User: An arginine juts from a helix in my target, an ATPase involved in DNA repair. What suits a nanobody at this site?

Target: MKRLALALILASSSTTVLADQTLCLEKKYDSYVDASLNWYEDLVGITTQLNPELTDVGQWFLKGRTNHFKLNREAVHYYLSNDPSKVATEQPVEAWLKLEQKEIKVLASRSDKLGQLAKRTFEDRQSKPHNQNYELRTAFAELLSHPKKIDSALNKYNQSVTKLEEQRCN

Starting nanobody: EVQLLESGGGEVQPGGSLRLSCAASGFLFSHYSMHWYRQAPGKQREWVSTIDPGGDTLYAESVKGRFTISRDNAKNTLYLQMSSLRAEDTAVYYCARGDGDIFFRMVWGQGTLVTVKP

The predicted pose of the binder on its target:
Amino acid sequence: MKRLALALILASSSTTVLADQTLCLEKKYDSYVDASLNWYEDLVGITTQLNPELTDVGQWFLKGRTNHFKLNREAVHYYLSNDPSKVATEQPVEAWLKLEQKEIKVLASRSDKLGQLAKRTFEDRQSKPHNQNYELRTAFAELLSHPKKIDSALNKYNQSVTKLEEQRCN
Amino acid sequence: EVQLLESGGGEVQPGGSLRLSCAASGFLFSHYSMHWYRQAPGKQREWVSTIDPGGDTLYAESVKGRFTISRDNAKNTLYLQMSSLRAEDTAVYYCARGDGDIFFRMVWGQGTLVTVKP
Repeated sequence: MKRLALALILASSSTTVLADQTLCLEKKYDSYVDASLNWYEDLVGITTQLNPELTDVGQWFLKGRTNHFKLNREAVHYYLSNDPSKVATEQPVEAWLKLEQKEIKVLASRSDKLGQLAKRTFEDRQSKPHNQNYELRTAFAELLSHPKKIDSALNKYNQSVTKLEEQRCN
Repeated sequence: EVQLLESGGGEVQPGGSLRLSCAASGFLFSHYSMHWYRQAPGKQREWVSTIDPGGDTLYAESVKGRFTISRDNAKNTLYLQMSSLRAEDTAVYYCARGDGDIFFRMVWGQGTLVTVKP
């Protein structure tokens, strides 16, 4: 009786710890996605305010980043529950999941939300970049060379990522 | 301990060539965009070139056609081949690591000096 009771307690404790860890990891990644999307909104907003001719390509870029992060969030949630080895949780949060086109194509065959997001991102990556993509990327790099115009947004993002990386999900 | 160590700087005559290297360690090099920046005396830091994880390249207009960025993921090394050098290319050149999905959260090397003599 004592050995059976101990085994049930250990099994119950192990299951609870893994579920708590998964939820903690999901929340950590969600915070990263939110911080990243807020940053891209700020980056594009400042860049196109300074370069109004880049407004159309800026919105195209934001849509692509939004689709990317929505897919990655959904995929991380799925893999943490179904195949945790796919998520490199020991790395910095930005390196947890890199979906290549092959993997996205496999996910795109699903009929659920993950499949819909994967199909959208697969099509995005197959399409030709916006004609002004090079100019937009150059404007981003130039803006980052002169940090006073973007300091507040960069500090906000860096503080958010620093805080979430301090969270431990053990 | 992310480390970026630049080398290959030196003095060169106008029209000359140099190859800069940046040895990277402490992170999954192949997952990150990598950059070259430069800073001439008395000037602000200036973006030079970017290479994405997939090998796509971007160049500042002032160096396009003269400089070539490349990477060797097996050796964790970033390169900048500089040709047709001019006096205005004189600067300290910095290797920088961007973020995995975004290129703005930079980790910087200590730099290597390139001097193009008049």

Expert: That is target R137, which forms a salt bridge with binder D52, numbering each chain sequentially. All structures and outcomes here are computed, with effects judged at the predicted interface rather than measured.

User: What do S30R and L58N do?

Expert: In CDR1, S30 has no steady contact; in CDR2, L58 rests against target Y134 and R137. Predicted affinity falls. No reliable pose emerges, so lost hydrophobic packing is only a guess.

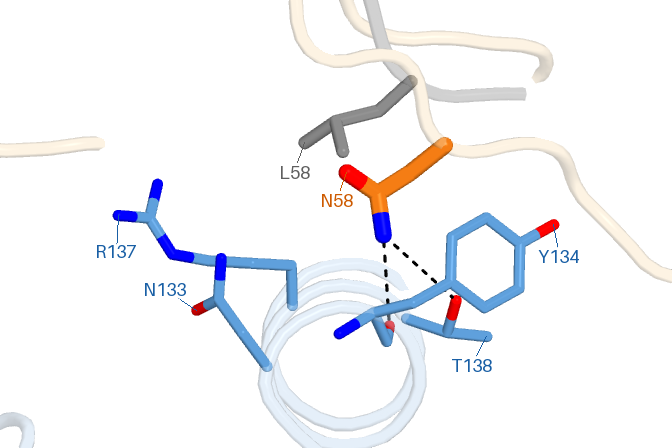
L58N near target Y134 and R137, with the old side chain gray, the new orange and target residues blue. These views use one predicted model apiece and draw its polar contacts as dashes; the text goes by what most predictions agree on, which may be fewer bonds.

User: And D99T with F104D, in CDR3?

Expert: D99 sits near the like-charged target E94, and F104 contacts target W39, L154 and Y157. Predicted affinity holds about level. T99 meets target E94, while D104 hydrogen-bonds to target Y157. Relieved repulsion may offset lost packing.

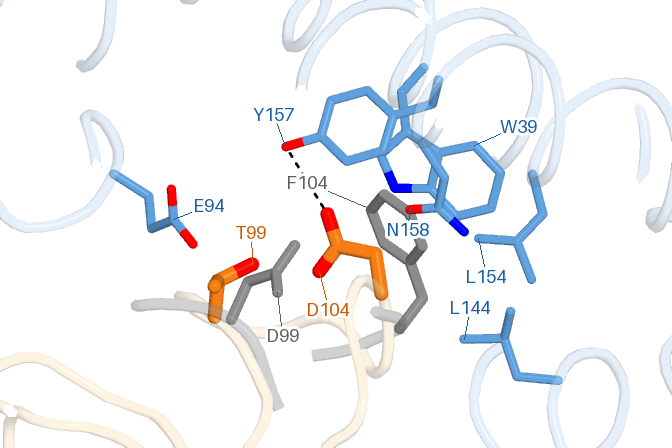
F104D and D99T near target W39, E94 and Y157.

User: F103P with R105L?

Expert: F103 lies against target F140, A141 and L144; R105 pairs with target E94 and touches N158 and V161. This mutant is predicted to weaken binding, with no trustworthy pose to explain why.

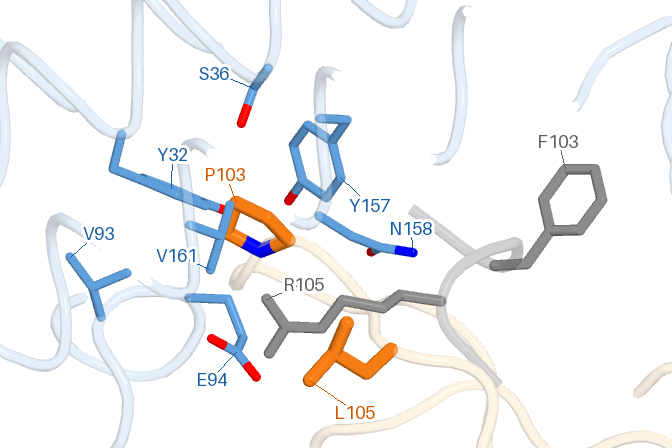
F103P and R105L, overlaid on the earlier pose, near target E94 and Y157.

User: I102W with R105M?

Expert: I102 grazes target W39 and Y40, while R105 bridges to target E94. Predicted affinity falls. The pose is uncertain, though added bulk or lost charge could contribute.

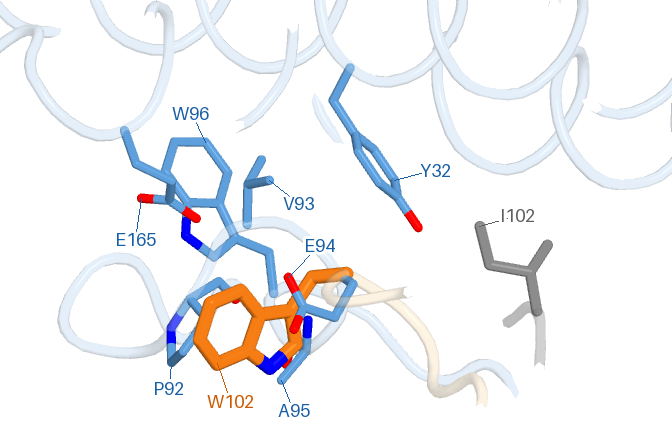
I102W, overlaid on the earlier pose, near target E94 and W96.

User: D101A with F103G?

Expert: D101 hydrogen-bonds to target Y32 and Y40 and touches F69; F103 covers target F140, A141 and L144. The pair is predicted to improve binding and becomes the current lead. A101 only brushes target R65, and G103 target L144. Smaller residues may let CDR3 resettle, since D99 loses its unfavorable approach to target E94.

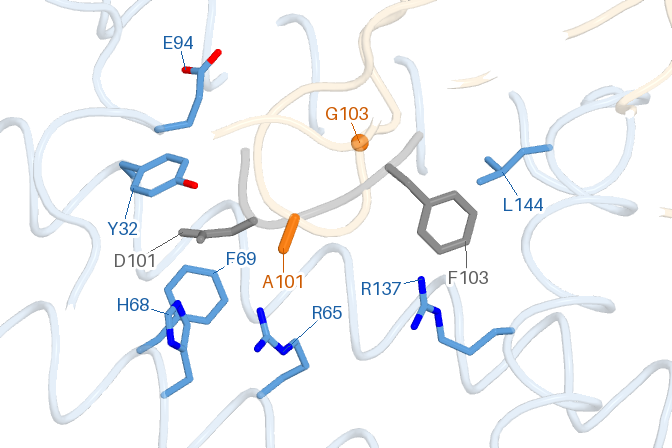
D101A and F103G near target R65, F69 and L144.

User: What about D99K and R105Y?

Expert: D99 now hydrogen-bonds to target Y157; R105 lies along target Y157 and V161, bonding to N158 and T162. Predicted affinity falls. K99 makes only glancing contacts and Y105 moves to target L144, so the lost hydrogen bonds may matter.

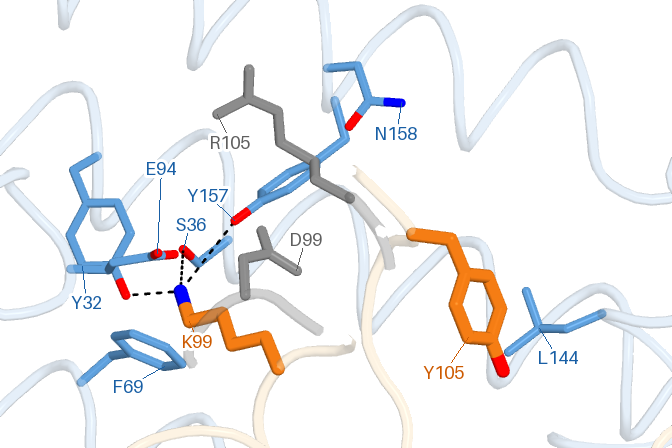
R105Y and D99K near target E94, L144 and Y157.

User: I102L with R105L?

Expert: I102 contacts target F61 and R137, and R105 the target helix around N158. Predicted affinity falls sharply. Without a dependable pose, the cause stays open.

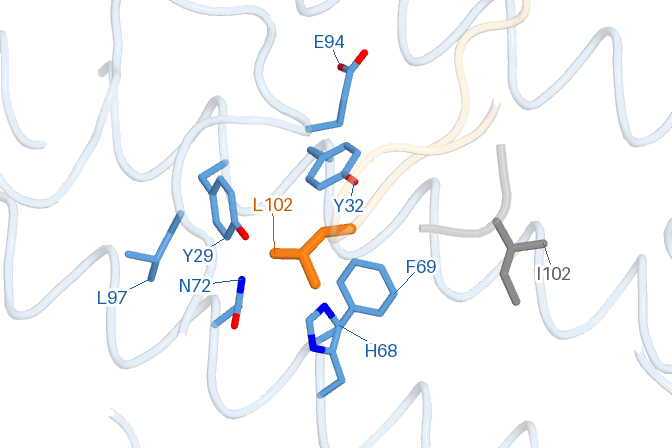
I102L, overlaid on the earlier pose, near target H68 and F69.

User: G54D and L58I, in CDR2?

Expert: G54 has no steady partner; L58 meets target Y134 and R137. Predicted affinity rises greatly, making this mutant the current lead. D54 forms a salt bridge with target K98, despite nearby E100, and I58 adds target T138 to its contacts. Either gain could be responsible.

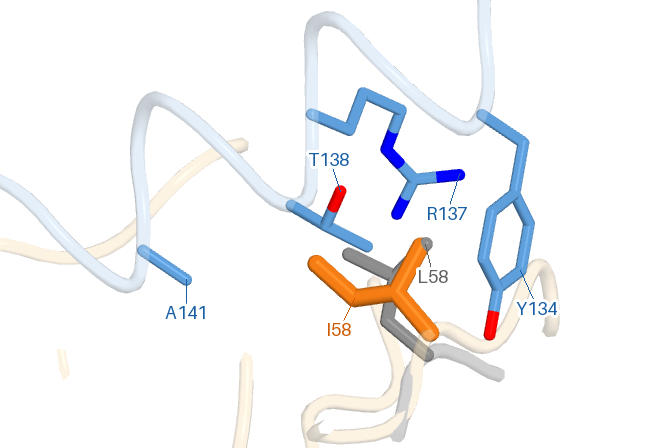
L58I near target Y134, R137 and T138.

User: T57I with F104Y?

Expert: T57 skims target Y134 and R137; F104 nestles among target W39, L144, L154 and Y157. Predicted binding is essentially unchanged. I57 stays peripheral and Y104 keeps target L144 and L154, suggesting some latitude at both positions.

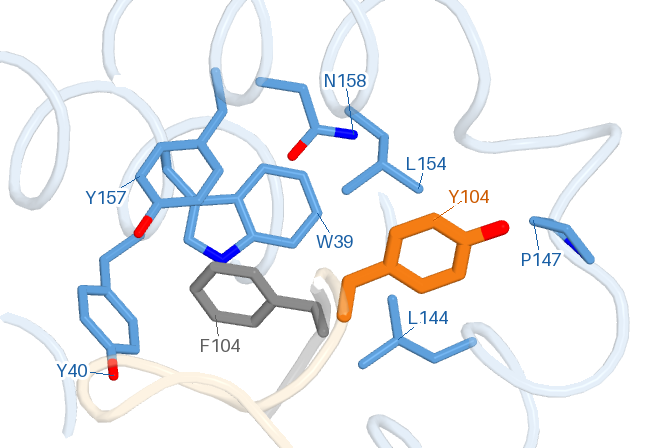
F104Y near target W39, L144 and L154.

User: Y32P with I58Y?

Expert: Binder Y32 hydrogen-bonds to target E94 and touches A95; I58 spans target Y134, R137 and T138. These substitutions are predicted to impair binding severely. P32 loses steady contact and the pose shifts, although Y58 bonds to target R137. Proline may disrupt CDR1's grip.

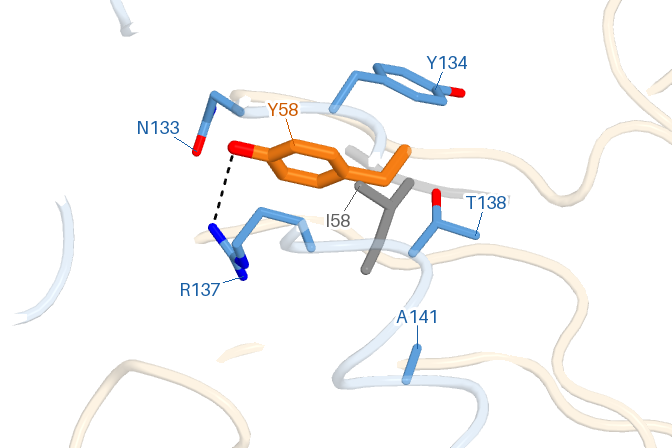
I58Y near target Y134, R137 and T138.

User: D54Q with D99L?

Expert: D54 pairs with target K98; D99 touches target E94 and bonds to Y157. Predicted affinity falls. Q54 scarcely reaches target K98, while L99 retains both neighbors without the hydrogen bond. The missing salt bridge is a plausible cause.

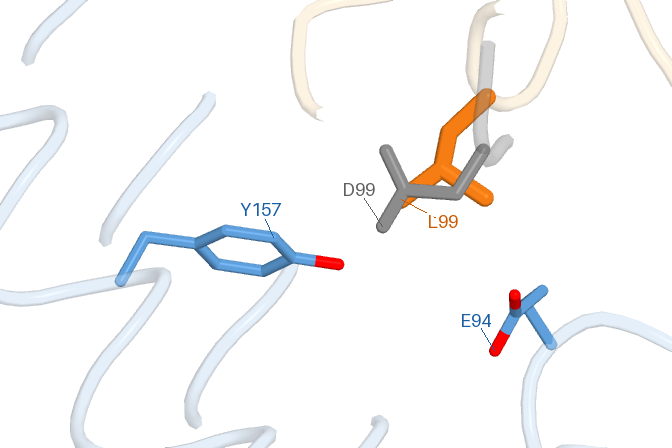
D99L near target E94 and Y157.

User: P53D alone?

Expert: P53 leans on target K98. The substitution is predicted to strengthen binding and joins the current lead. D53 forms a salt bridge with that lysine alongside D54, so charge pairing probably suits this spot better than simple packing.

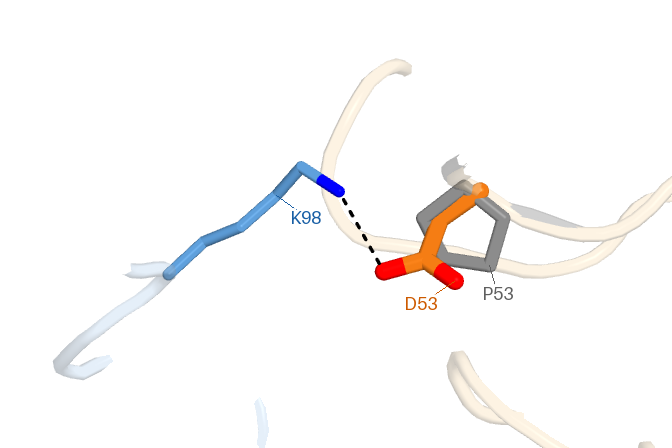
P53D beside target K98.

User: D56Q with I58S?

Expert: D56 has a backbone hydrogen bond with target R137, and I58 covers target Y134, R137 and T138. Predicted affinity falls steeply. Q56 makes only faint contact, S58 keeps just target Y134, and D53 loses its salt bridge. Serine may be too small and polar to seat CDR2.

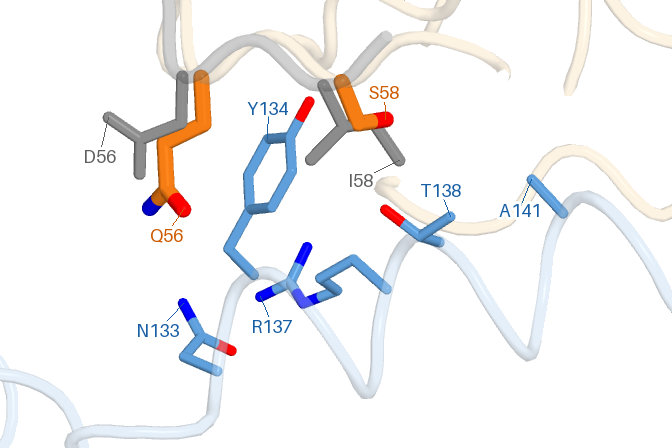
I58S and D56Q near target Y134, R137 and T138.

User: T57I with I102F?

Expert: T57 grazes target Y134 and R137; I102 now sits against target Y40, L43 and F140. Predicted affinity hardly moves, and the current lead stays. I57 remains marginal, while F102 reaches target F61, R137, F140 and L144, apparently trading one set of contacts for a comparable one.

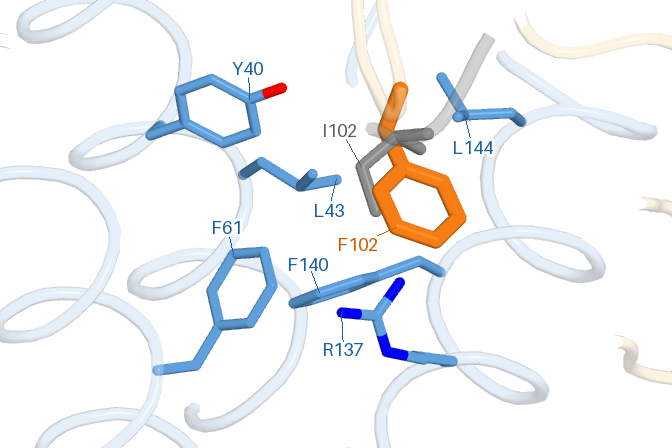
I102F near target Y40, F61 and F140.

User: D52L with I102L?

Expert: D52 pairs with target R137, and I102 contacts target Y40, L43 and F140. This mutant is predicted to weaken binding greatly. L52 merely touches the arginine, L102 keeps only target F140, and the bridges to target K98 vanish. Both lost charge pairing and poorer packing may contribute.

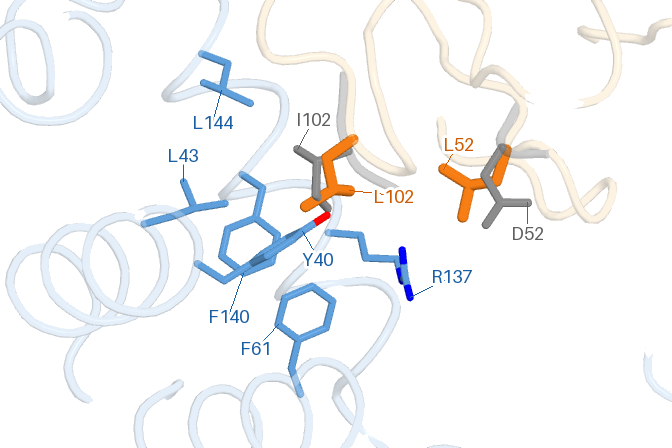
I102L and D52L near target R137 and F140.

User: Y32K alone?

Expert: Binder Y32 bonds to target E94 and rests against it and A95. Predicted affinity falls sharply. K32 gains a salt bridge with target E94, but binder L28 and H31 lose target Q91 and A95, respectively. The ring probably supports CDR1 in a way that charge cannot.

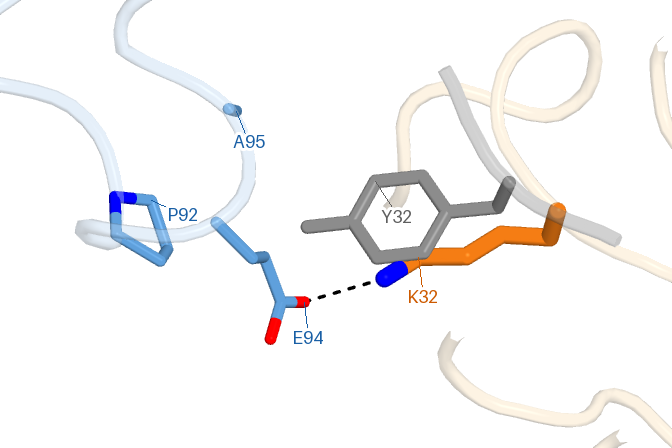
Y32K near target P92, E94 and A95.

User: Y32H with A101V?

Expert: Binder Y32 holds target E94 and A95, while A101 brushes target Y40. The pair is predicted to impair binding heavily. H32 hardly reaches target E94, and V101 meets target F61 and R65. Histidine may be too short to replace tyrosine.

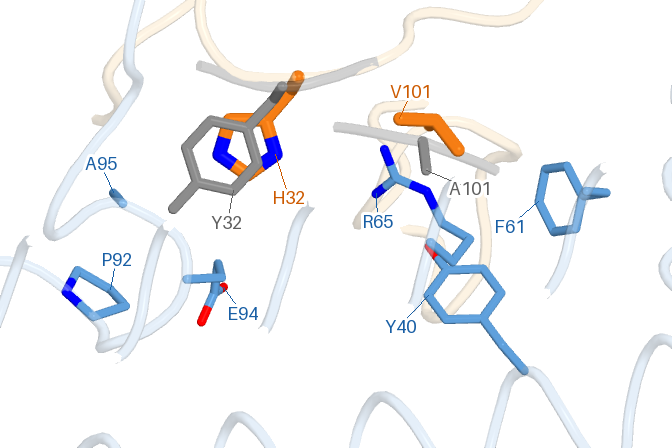
Y32H and A101V near target F61, R65 and E94.

User: H31F with I102L?

Expert: H31 hydrogen-bonds to the backbone of target A95 and touches K98; I102 meets target Y40, L43 and F140. Predicted affinity falls a long way. F31 keeps the packing but cannot make that bond, and L102 has no steady contact. Either loss could explain it.

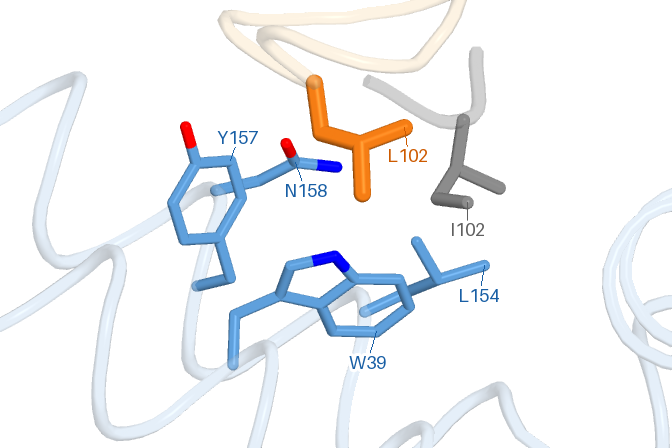
I102L, with the old binder overlaid on the new pose, near target W39, L154 and Y157.

User: Which design ranks highest overall?

Expert: The one carrying P53D, G54D, L58I, D101A and F103G. Its interface is confidently modelled, and its predicted binding is far better than the starting nanobody's.

Final nanobody: EVQLLESGGGEVQPGGSLRLSCAASGFLFSHYSMHWYRQAPGKQREWVSTIDDDGDTIYAESVKGRFTISRDNAKNTLYLQMSSLRAEDTAVYYCARGDGAIGFRMVWGQGTLVTVKP

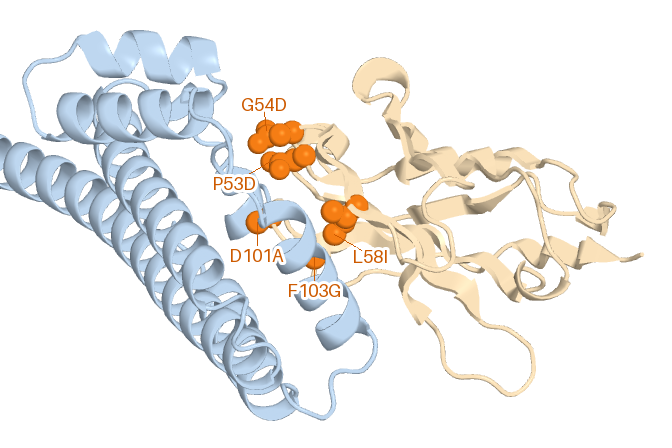
The final complex, target pale blue and binder pale orange, with side chains that differ from the start as orange spheres.

User: What does this target want from a binder?

Expert: The predictions favor an acidic CDR2, with D52 facing target R137, and D53 and D54 facing target K98. Nearby, they favor branched, hydrophobic I58 against target Y134, R137 and T138. In CDR1, they favor H31 and Y32, rings that both pack and hydrogen-bond along the target's E94–A95 loop.

In CDR3, they favor small residues at 101 and 103 together, isoleucine or phenylalanine at 102 beside target F140, and R105 along target Y157 and V161. Binder positions 57 and 104 appear more tolerant.

The predictions argue against replacing binder Y32, removing the CDR2 acids, placing small polar residues at 58, using leucine at 102 or giving up R105. Only the first of these warnings is backed by an isolated substitution; the others rest on paired changes.